Designing a minibinder against an mRNA interferase

The surface that this binder covers on its target, an mRNA interferase, is assembled from helices, strands and loops. It presents several leucines, a valine, a methionine and a tyrosine, along with charged and polar side chains.

Target sequence: MAAKYAPERGDIVWLTFDPQAGHEQAGRRPALVLSPKAYNAKTSLALICPITSQTKGYPFEVALPNGHVNGVILADQVRNLDWTARRAEKISSVSDEVLSEVLAKLSALM

The binder has 79 residues and three helices, and it starts as: SEETPEERRRRNERILIVLLLFLMLAVEKVEREAGSPEEAKEGVRELLELYRRLEAKYPPETHELLRQAIEYFKRFFGL

The two are predicted to dock like this:
């Protein structure tokens, strides 16, 4: 049996944000996973930051390099979400550099 | 300017989420750097005590989630 997917820290995933959606594409948004796989698998939750193509230049935006998902990570929009209910699907992963920049901006929130 | 109750709750939730994330990262670091299971256990004990003291800095509505995260790691490490 193939191992069941669980999000890993650094994954970019599609998440469904429309609980009324009955089809695959409704309300899908990309997000960066921050919490480790052990937490995500055990709890069915993940700590995430949404990704948007709508760049505003705000201080908590972290740019994504050219790739599968383009835009900015909204570090100050961190949430704890049920990734199984939102049908998480891995797209790609960020570099350690990008992940470190997000974590640095999150530390400024404390 | 005066923060609304909803804005305050959302801000506190973000603070708690960030604290939880950094606790997870710190536990991973302790485990990675420990030279033995006993060193890892002692390091995590110290870290959880620090985080328990930090709880007092935050509003009571955030305490339950932080307490649950601390309790999870205590059980995981046999503390």
């Amino acid at each position: 049996m193939a191992a069941k997917y669980a999000p890993e820290r650094g994954d970019i995933v599609w998440l469904t944000f429309d609980p009324q959606a009955g089809h695959e594409q409704a309300g899908r948004r990309p997000a960066l996973v921050l919490s480790p796989k052990a937490y995500n698998a055990k709890t069915s939750l993940a700590l995430i930051c949404p990704i948007t193509s709508q760049t505003k230049g705000y201080p908590f935006e972290v740019a994504l390099p050219n790739g599968h998902v383009n835009g900015v990570i909204l570090a100050d929009q961190v949430r704890n979400l049920d990734w199984t209910a939102r049908r998480a699907e891995k797209i790609s992963s960020v570099s350690d550099e990008v992940l470190s920049e997000v974590l640095a901006k999150l530390s400024a929130l404390m | 300017s005066e923060e609304t109750p909803e804005e305050r709750r959302r801000r506190n939730e973000r603070i708690l989420i960030v604290l939880l994330l950094f606790l997870m990262l710190a536990v991973e670091k302790v485990e990675r750097e420990a030279g033995s299971p006993e060193e890892a256990k002692e390091g995590v004990r110290e870290l959880l005590e620090l985080y328990r003291r930090l709880e007092a800095k935050y509003p009571p509505e955030t305490h339950e989630l932080l307490r649950q995260a601390i309790e999870y790691f205590k059980r995981f490490f046999g503390l």

Every structure and every change in binding described here is computed, and none has been measured. Each design is made from the best one so far, called the baseline, and compared with it. Substitutions are always in the binder.

1. Arg14, in the binder's first helix, makes a hydrogen bond to the backbone of target Asp76. Would Arg14 to Asn give a stronger or a weaker candidate? Result: Weaker, the prediction suggests. Asparagine keeps the hydrogen bond and also touches target Val78, so that bond alone seems insufficient. Arginine's length or positive charge may matter too.

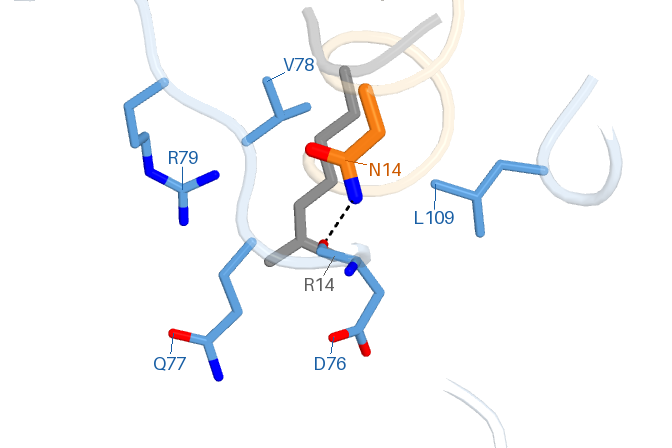
Arg14 to Asn, with the old side chain in gray, the new one in orange, and target residues including Asp76 and Val78 in blue. These views use one predicted model apiece and draw its polar contacts as dashes; the description keeps to bonds found in a majority of the models.

2. Met24, in the first helix, rests against target Pro36, Tyr39 and Leu47. How does Met24 to Lys stack up against the baseline? Result: Far behind it in predicted binding. The binder can no longer be placed reliably on the target. A likely reason is the cost of pulling a charged group out of water and into a largely nonpolar patch.

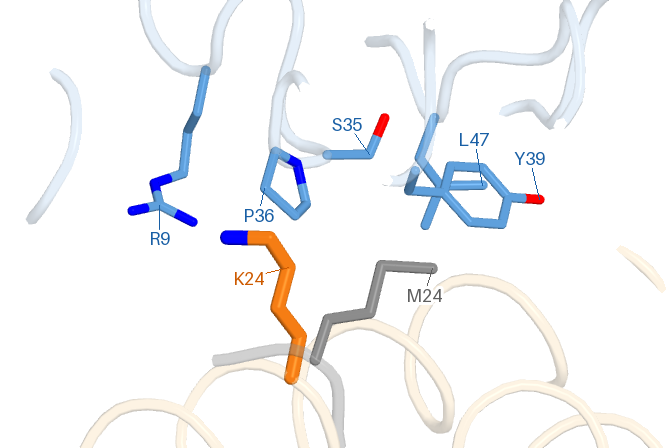
Met24 to Lys, laid onto the earlier design's pose, with target Pro36, Tyr39 and Leu47.

3. Phe22, also in the first helix, lies against target Leu103, Ser107 and Met110. Is Phe22 to Ile predicted to strengthen or weaken binding? Result: Predicted to weaken it. Isoleucine finds no lasting contact, and although binder Ile15 and Tyr72 gain contacts, binder Leu25 loses target Arg9. The shorter, branched side chain probably cannot reach the surface that the ring covers.

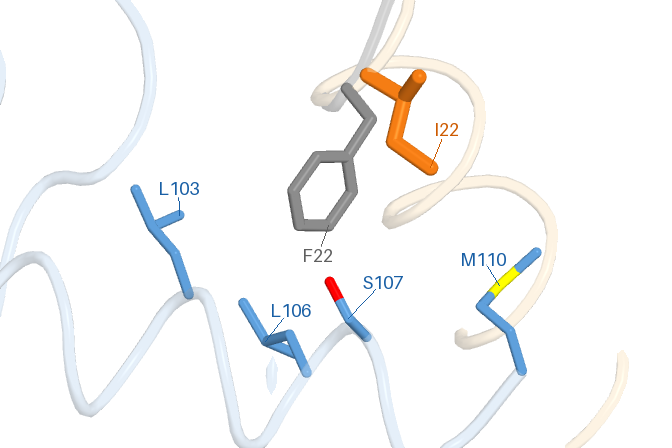
Phe22 to Ile, beside target Leu103, Ser107 and Met110.

4. In the first helix, Leu20 touches target Leu47, and Leu25 touches target Arg9 and Leu103. Should Leu20 to Ala together with Leu25 to Met bind worse than the baseline? Result: No, it is expected to bind about the same, and the baseline stays. Ala20 loses its contact, while Met25 retains target Leu103. Elsewhere, binder Ile15 meets target Met110 and binder Leu65 meets target Asn80. Both substitutions may be harmless, or their effects may cancel.

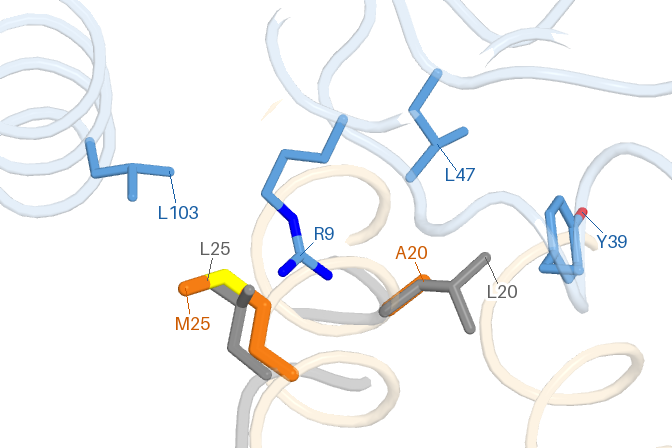
Leu20 to Ala and Leu25 to Met, with target Arg9, Tyr39, Leu47 and Leu103.

5. Thr4 sits in a loop near the start of the binder and has no stable contact with the target. Is Thr4 to Ser likely to strengthen binding? Result: No, it is predicted to be neutral and is not kept. Serine makes no lasting contact either, as one might expect of a conservative change away from the interface.

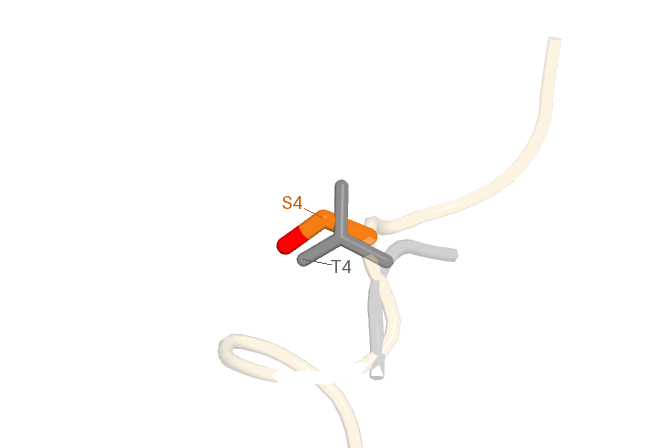
Thr4 to Ser, with no target residue near enough to draw.

6. Return to binder Leu25, which leans on target Arg9 and Leu103. Would Leu25 to Gln make a stronger or a weaker candidate? Result: Much weaker, by prediction. No dependable bound arrangement emerges. Since methionine is tolerated here in design 4 and glutamine is of similar size, the polar amide is the likelier problem beside the target's leucine.

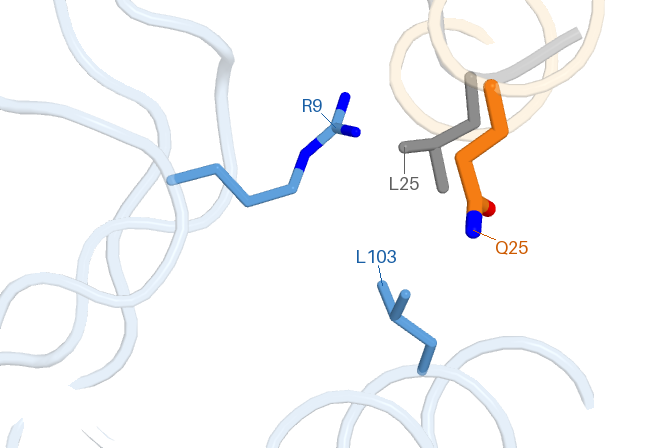
Leu25 to Gln, next to target Arg9 and Leu103.

7. Val18, in the first helix, contacts target Leu106 and Met110, while binder Leu20 contacts target Leu47. How does Val18 to Ile with Leu20 to Ala compare with the baseline? Result: Ahead of it in predicted binding, so both substitutions are carried forward. Ile18 keeps valine's partners and adds target Val78 and Leu109. Ala20 gives up its contact, and binder Leu65 reaches target Asn80. Isoleucine's extra carbon plausibly fills a nonpolar space, but neither substitution is tested alone, so the credit belongs to the pair.

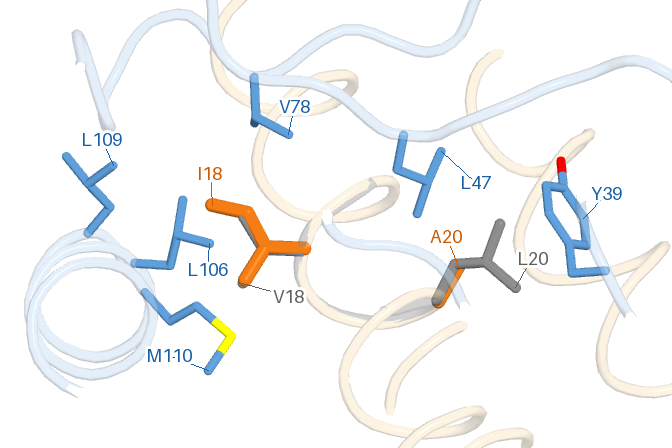
Val18 to Ile and Leu20 to Ala, among target Leu47, Val78, Leu106, Leu109 and Met110.

8. In the new baseline, binder Arg14 bonds to the backbone of target Asp76 and touches target Val78. Is Arg14 to Trp predicted to strengthen or weaken binding? Result: Predicted to weaken it greatly. Tryptophan presses against target Asp76, Leu106 and Leu109 but makes no hydrogen bond, and binder Ile18 loses target Leu109. The bulky ring may be sacrificing a polar interaction while competing with its own neighbour.

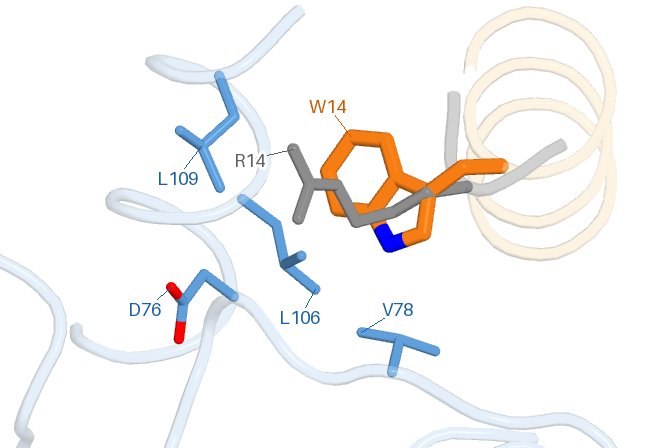
Arg14 to Trp, with target Asp76, Val78, Leu106 and Leu109.

9. Arg14 to Gly removes the side chain that reaches target Asp76 and Val78. Should this design bind worse than the baseline? Result: Yes, far worse in the prediction. Glycine holds no steady contact with the target. Its flexibility also tends to destabilize helices, which could add to the loss.

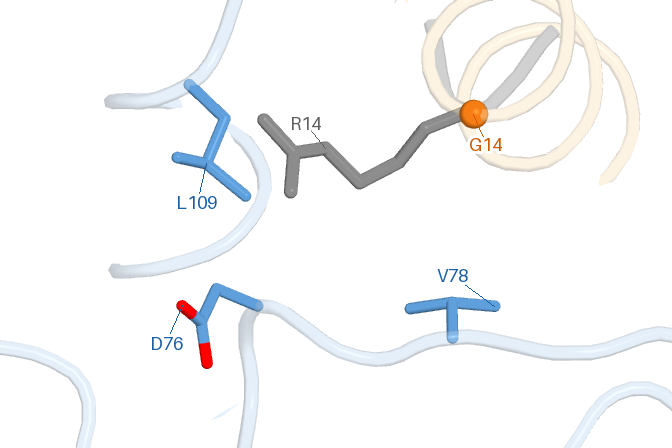
Arg14 to Gly, near target Asp76, Val78 and Leu109.

10. Phe76, in the binder's third helix, has no consistent partner on the target. Is Phe76 to Glu likely to strengthen binding? Result: Yes, it is predicted to, and Glu76 joins the baseline. The glutamate forms a salt bridge with target Lys42, and binder Tyr72 gains contact with target Tyr39. The benefit probably comes from replacing an unengaged ring with a charge that complements the target.

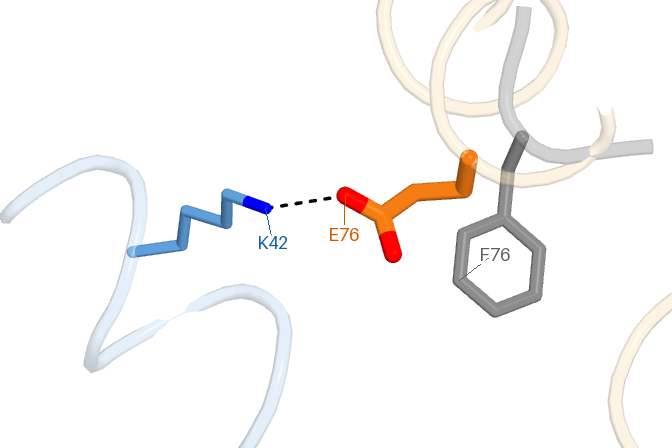
Phe76 to Glu, beside target Lys42.

11. Binder Leu19, in the first helix, touches target Met110, and binder Phe22 now covers target Leu106, Ser107 and Met110. Would Leu19 to Val with Phe22 to Val be a stronger or a weaker candidate? Result: Far weaker, as computed. Both valines only graze target Met110. They seem too short for the gap, and valine is also less suited to a helix, though the loss cannot be divided between them.

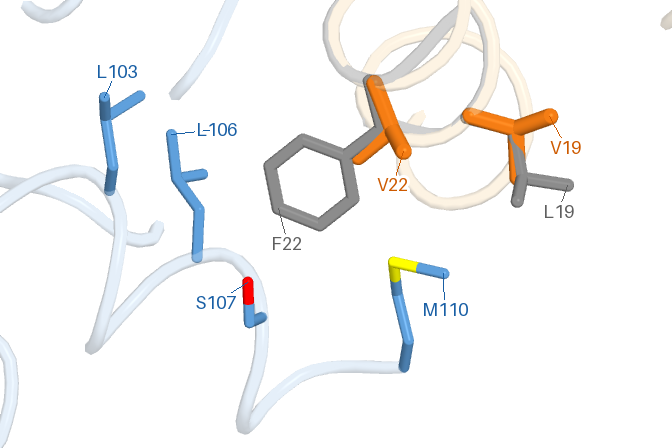
Leu19 to Val and Phe22 to Val, facing target Leu103, Leu106, Ser107 and Met110.

12. Binder Phe22 has those same partners, and Tyr72, in the third helix, lies against target Tyr39 and Lys42. How does Phe22 to Trp with Tyr72 to Asn stack up? Result: Behind the baseline in modelled binding. Trp22 retains target Ser107 and Met110 but not Leu106, Asn72 makes no lasting contact, and binder Ile15 picks up target Met110. The cause could be a poorer fit at position 22, the missing ring at position 72, or both.

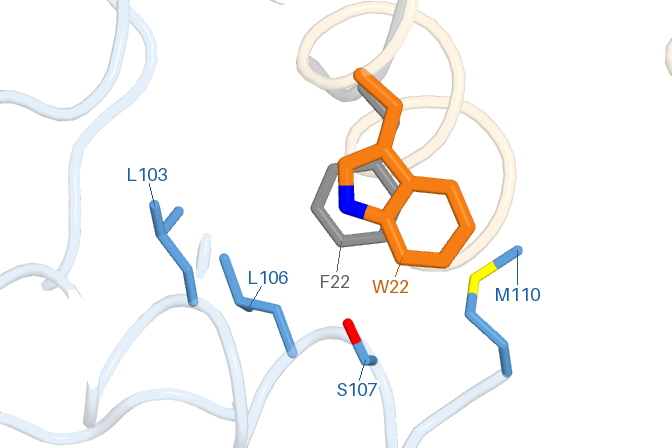
Phe22 to Trp, with target Leu103, Leu106, Ser107 and Met110.

13. Leu21, in the first helix, nestles against target Leu34 and Leu47. Is Leu21 to Ser predicted to strengthen or weaken binding? Result: Predicted to weaken it sharply. The binder's position on the target becomes uncertain. Small, polar serine probably leaves a hole in the middle of the hydrophobic interface.

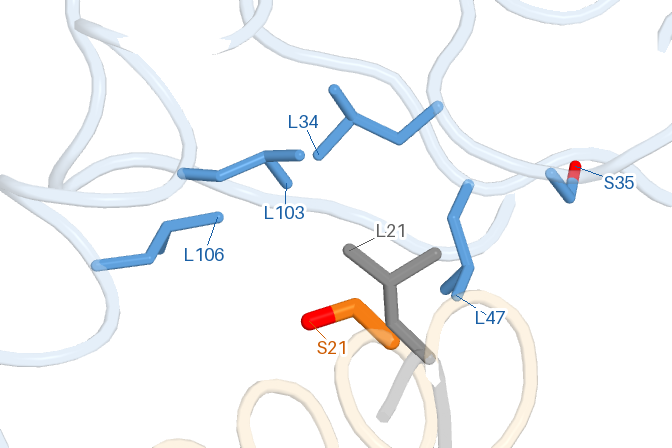
Leu21 to Ser, among target Leu34, Leu47, Leu103 and Leu106.

14. Glu46, in the binder's second helix, does not steadily engage the target. Should Glu46 to Arg, a charge reversal, bind worse than the baseline? Result: No, predicted binding is about the same, and the baseline is unchanged. Arginine finds no partner either. Set beside design 10, this suggests that a surface charge matters mainly when the target is within reach.

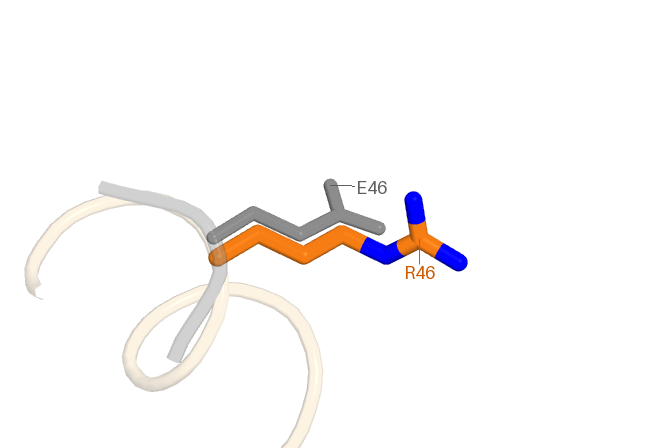
Glu46 to Arg, with no target residue close enough to show.

15. Binder Ile18 contacts target Val78, Leu106, Leu109 and Met110, and binder Leu21 contacts target Leu34 and Leu47. Is Ile18 to Val with Leu21 to Ala likely to strengthen binding? Result: No, it is expected to weaken it a great deal. Val18 keeps only target Leu106 and Met110, and Ala21 just brushes target Leu47. Thinner packing at both positions is a plausible cause, consistent with designs 7 and 13, but their shares are unknown.

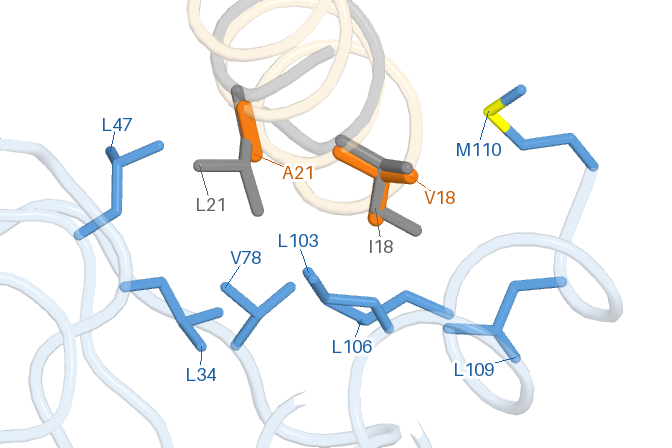
Ile18 to Val and Leu21 to Ala, with target Leu34, Leu47, Val78, Leu106, Leu109 and Met110.

16. In the current baseline, binder Arg14 bonds to the backbone of target Asp76 and touches target Leu109. Would Arg14 to Tyr be a stronger or a weaker candidate? Result: Much weaker, according to the prediction. Tyrosine bonds to the backbones of target Ala75 and Asp76 and lies against target Asp76, Val78 and Leu109, so its own contacts do not explain the loss. However, binder Ile17 and Leu65 lose target Leu47, and binder Ile18 loses target Val78. Disturbed packing nearby or the missing charge may be responsible.

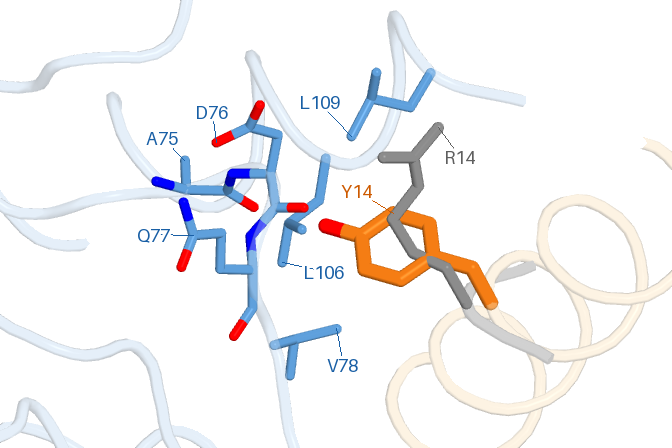
Arg14 to Tyr, beside target Ala75, Asp76, Val78 and Leu109.

17. Arg14 to Ala trims the side chain that meets target Asp76 and Leu109 to a methyl group. How does it compare with the baseline? Result: Far behind in computed binding. Alanine scarcely reaches target Val78, and binder Ile18 and Phe22 lose contacts, although binder Ile15 gains target Met110. Because alanine suits a helix, glycine's flexibility is unlikely to be the whole story in design 9. The arginine side chain itself seems to matter.

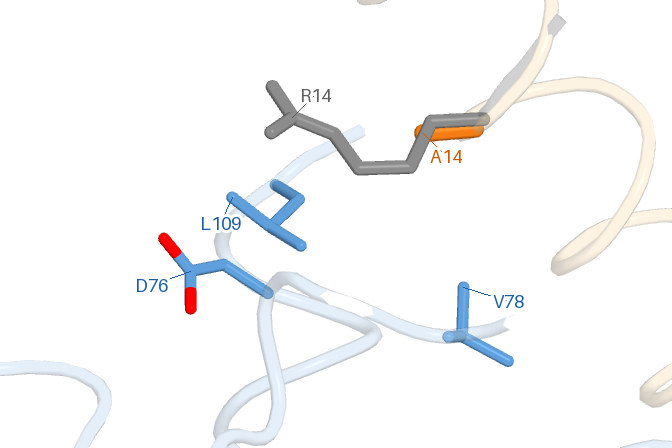
Arg14 to Ala, near target Asp76, Val78 and Leu109.

18. Leu65, in the third helix, sits against target Leu47 and Asn80. Is Leu65 to Ala predicted to strengthen or weaken binding? Result: Predicted to strengthen it greatly, and Ala65 enters the baseline. Alanine keeps only target Asn80. Binder Ile15, Ile17 and Gln68 gain target Met110, Asn80 and Leu45 respectively, while binder Ile18 loses target Val78 and binder Phe22 loses target Leu106 and Met110. Less bulk may let the helices settle more comfortably, though this mixed exchange does not explain the size of the gain.

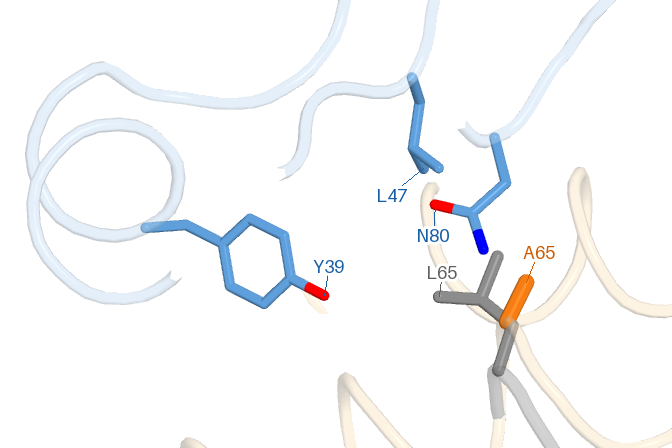
Leu65 to Ala, with target Tyr39, Leu47 and Asn80.

19. Further along the third helix, Gln68 touches target Leu45 and makes a hydrogen bond to target Asn80, while binder Ala69 only skims target Tyr39. Should Gln68 to Thr with Ala69 to Tyr bind worse than the baseline? Result: Yes, it is predicted to bind far worse. Thr68 hardly reaches target Leu45, and Tyr69 contacts target Leu47 and takes over the bond to Asn80. Binder Arg14 loses target Val78 and Leu109, and binder Ile17 loses target Leu47. The new ring may wedge the surfaces apart, but losing glutamine could matter as well.

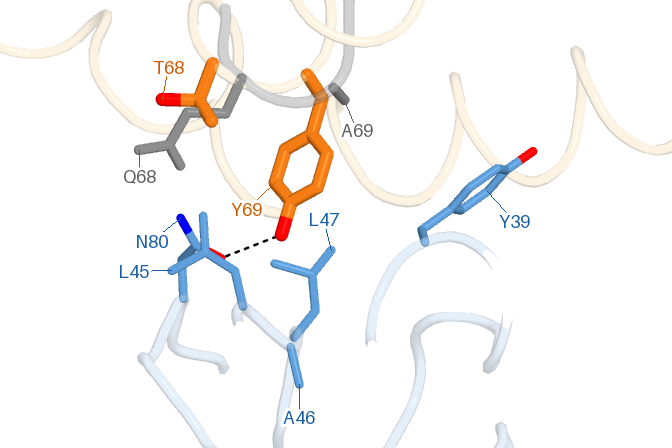
Gln68 to Thr and Ala69 to Tyr, among target Tyr39, Leu45, Leu47 and Asn80.

The best of the series is design 18, which is predicted to bind far better than the start and has a confidently modelled interface. It carries Val18 to Ile, Leu20 to Ala, Leu65 to Ala and Phe76 to Glu.

Its sequence is: SEETPEERRRRNERILIILALFLMLAVEKVEREAGSPEEAKEGVRELLELYRRLEAKYPPETHEALRQAIEYFKREFGL

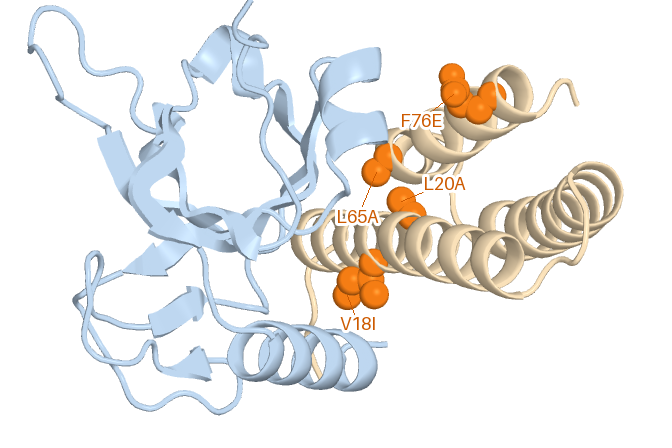
The whole final complex, with the target in pale blue, the binder in pale orange, and the side chains that differ from the start as orange spheres.

What, then, does this target want from a binder? The predictions favor a first helix with a well-filled hydrophobic face. Binder Ile17 lies over target Leu47, Val78, Arg79 and Asn80, and binder Ile18 meets target Leu106, Leu109 and Met110, with binder Ile15 and Leu19 also touching that methionine. The face continues through leucine at 21, phenylalanine at 22, methionine at 24 and a nonpolar residue such as leucine or methionine at 25. Charged residues flank it. Binder Arg14 bonds to the backbone of target Asp76 and outranks every replacement tried, and binder Glu28, never varied here, pairs with target Arg9.

On the third helix, the predictions favor a small side chain at 65 and an acidic one at 76, opposite target Lys42. Binder Gln68 and Tyr72 appear worth keeping, although each is changed only as part of a pair. Alanine seems sufficient at binder position 20, and the substitutions at 4 and 46 make little difference. The predictions argue against polar or charged side chains at binder positions 21, 24 and 25, against short branched ones at 22, against replacing Arg14, and against combining a shorter residue at 68 with a large ring at 69.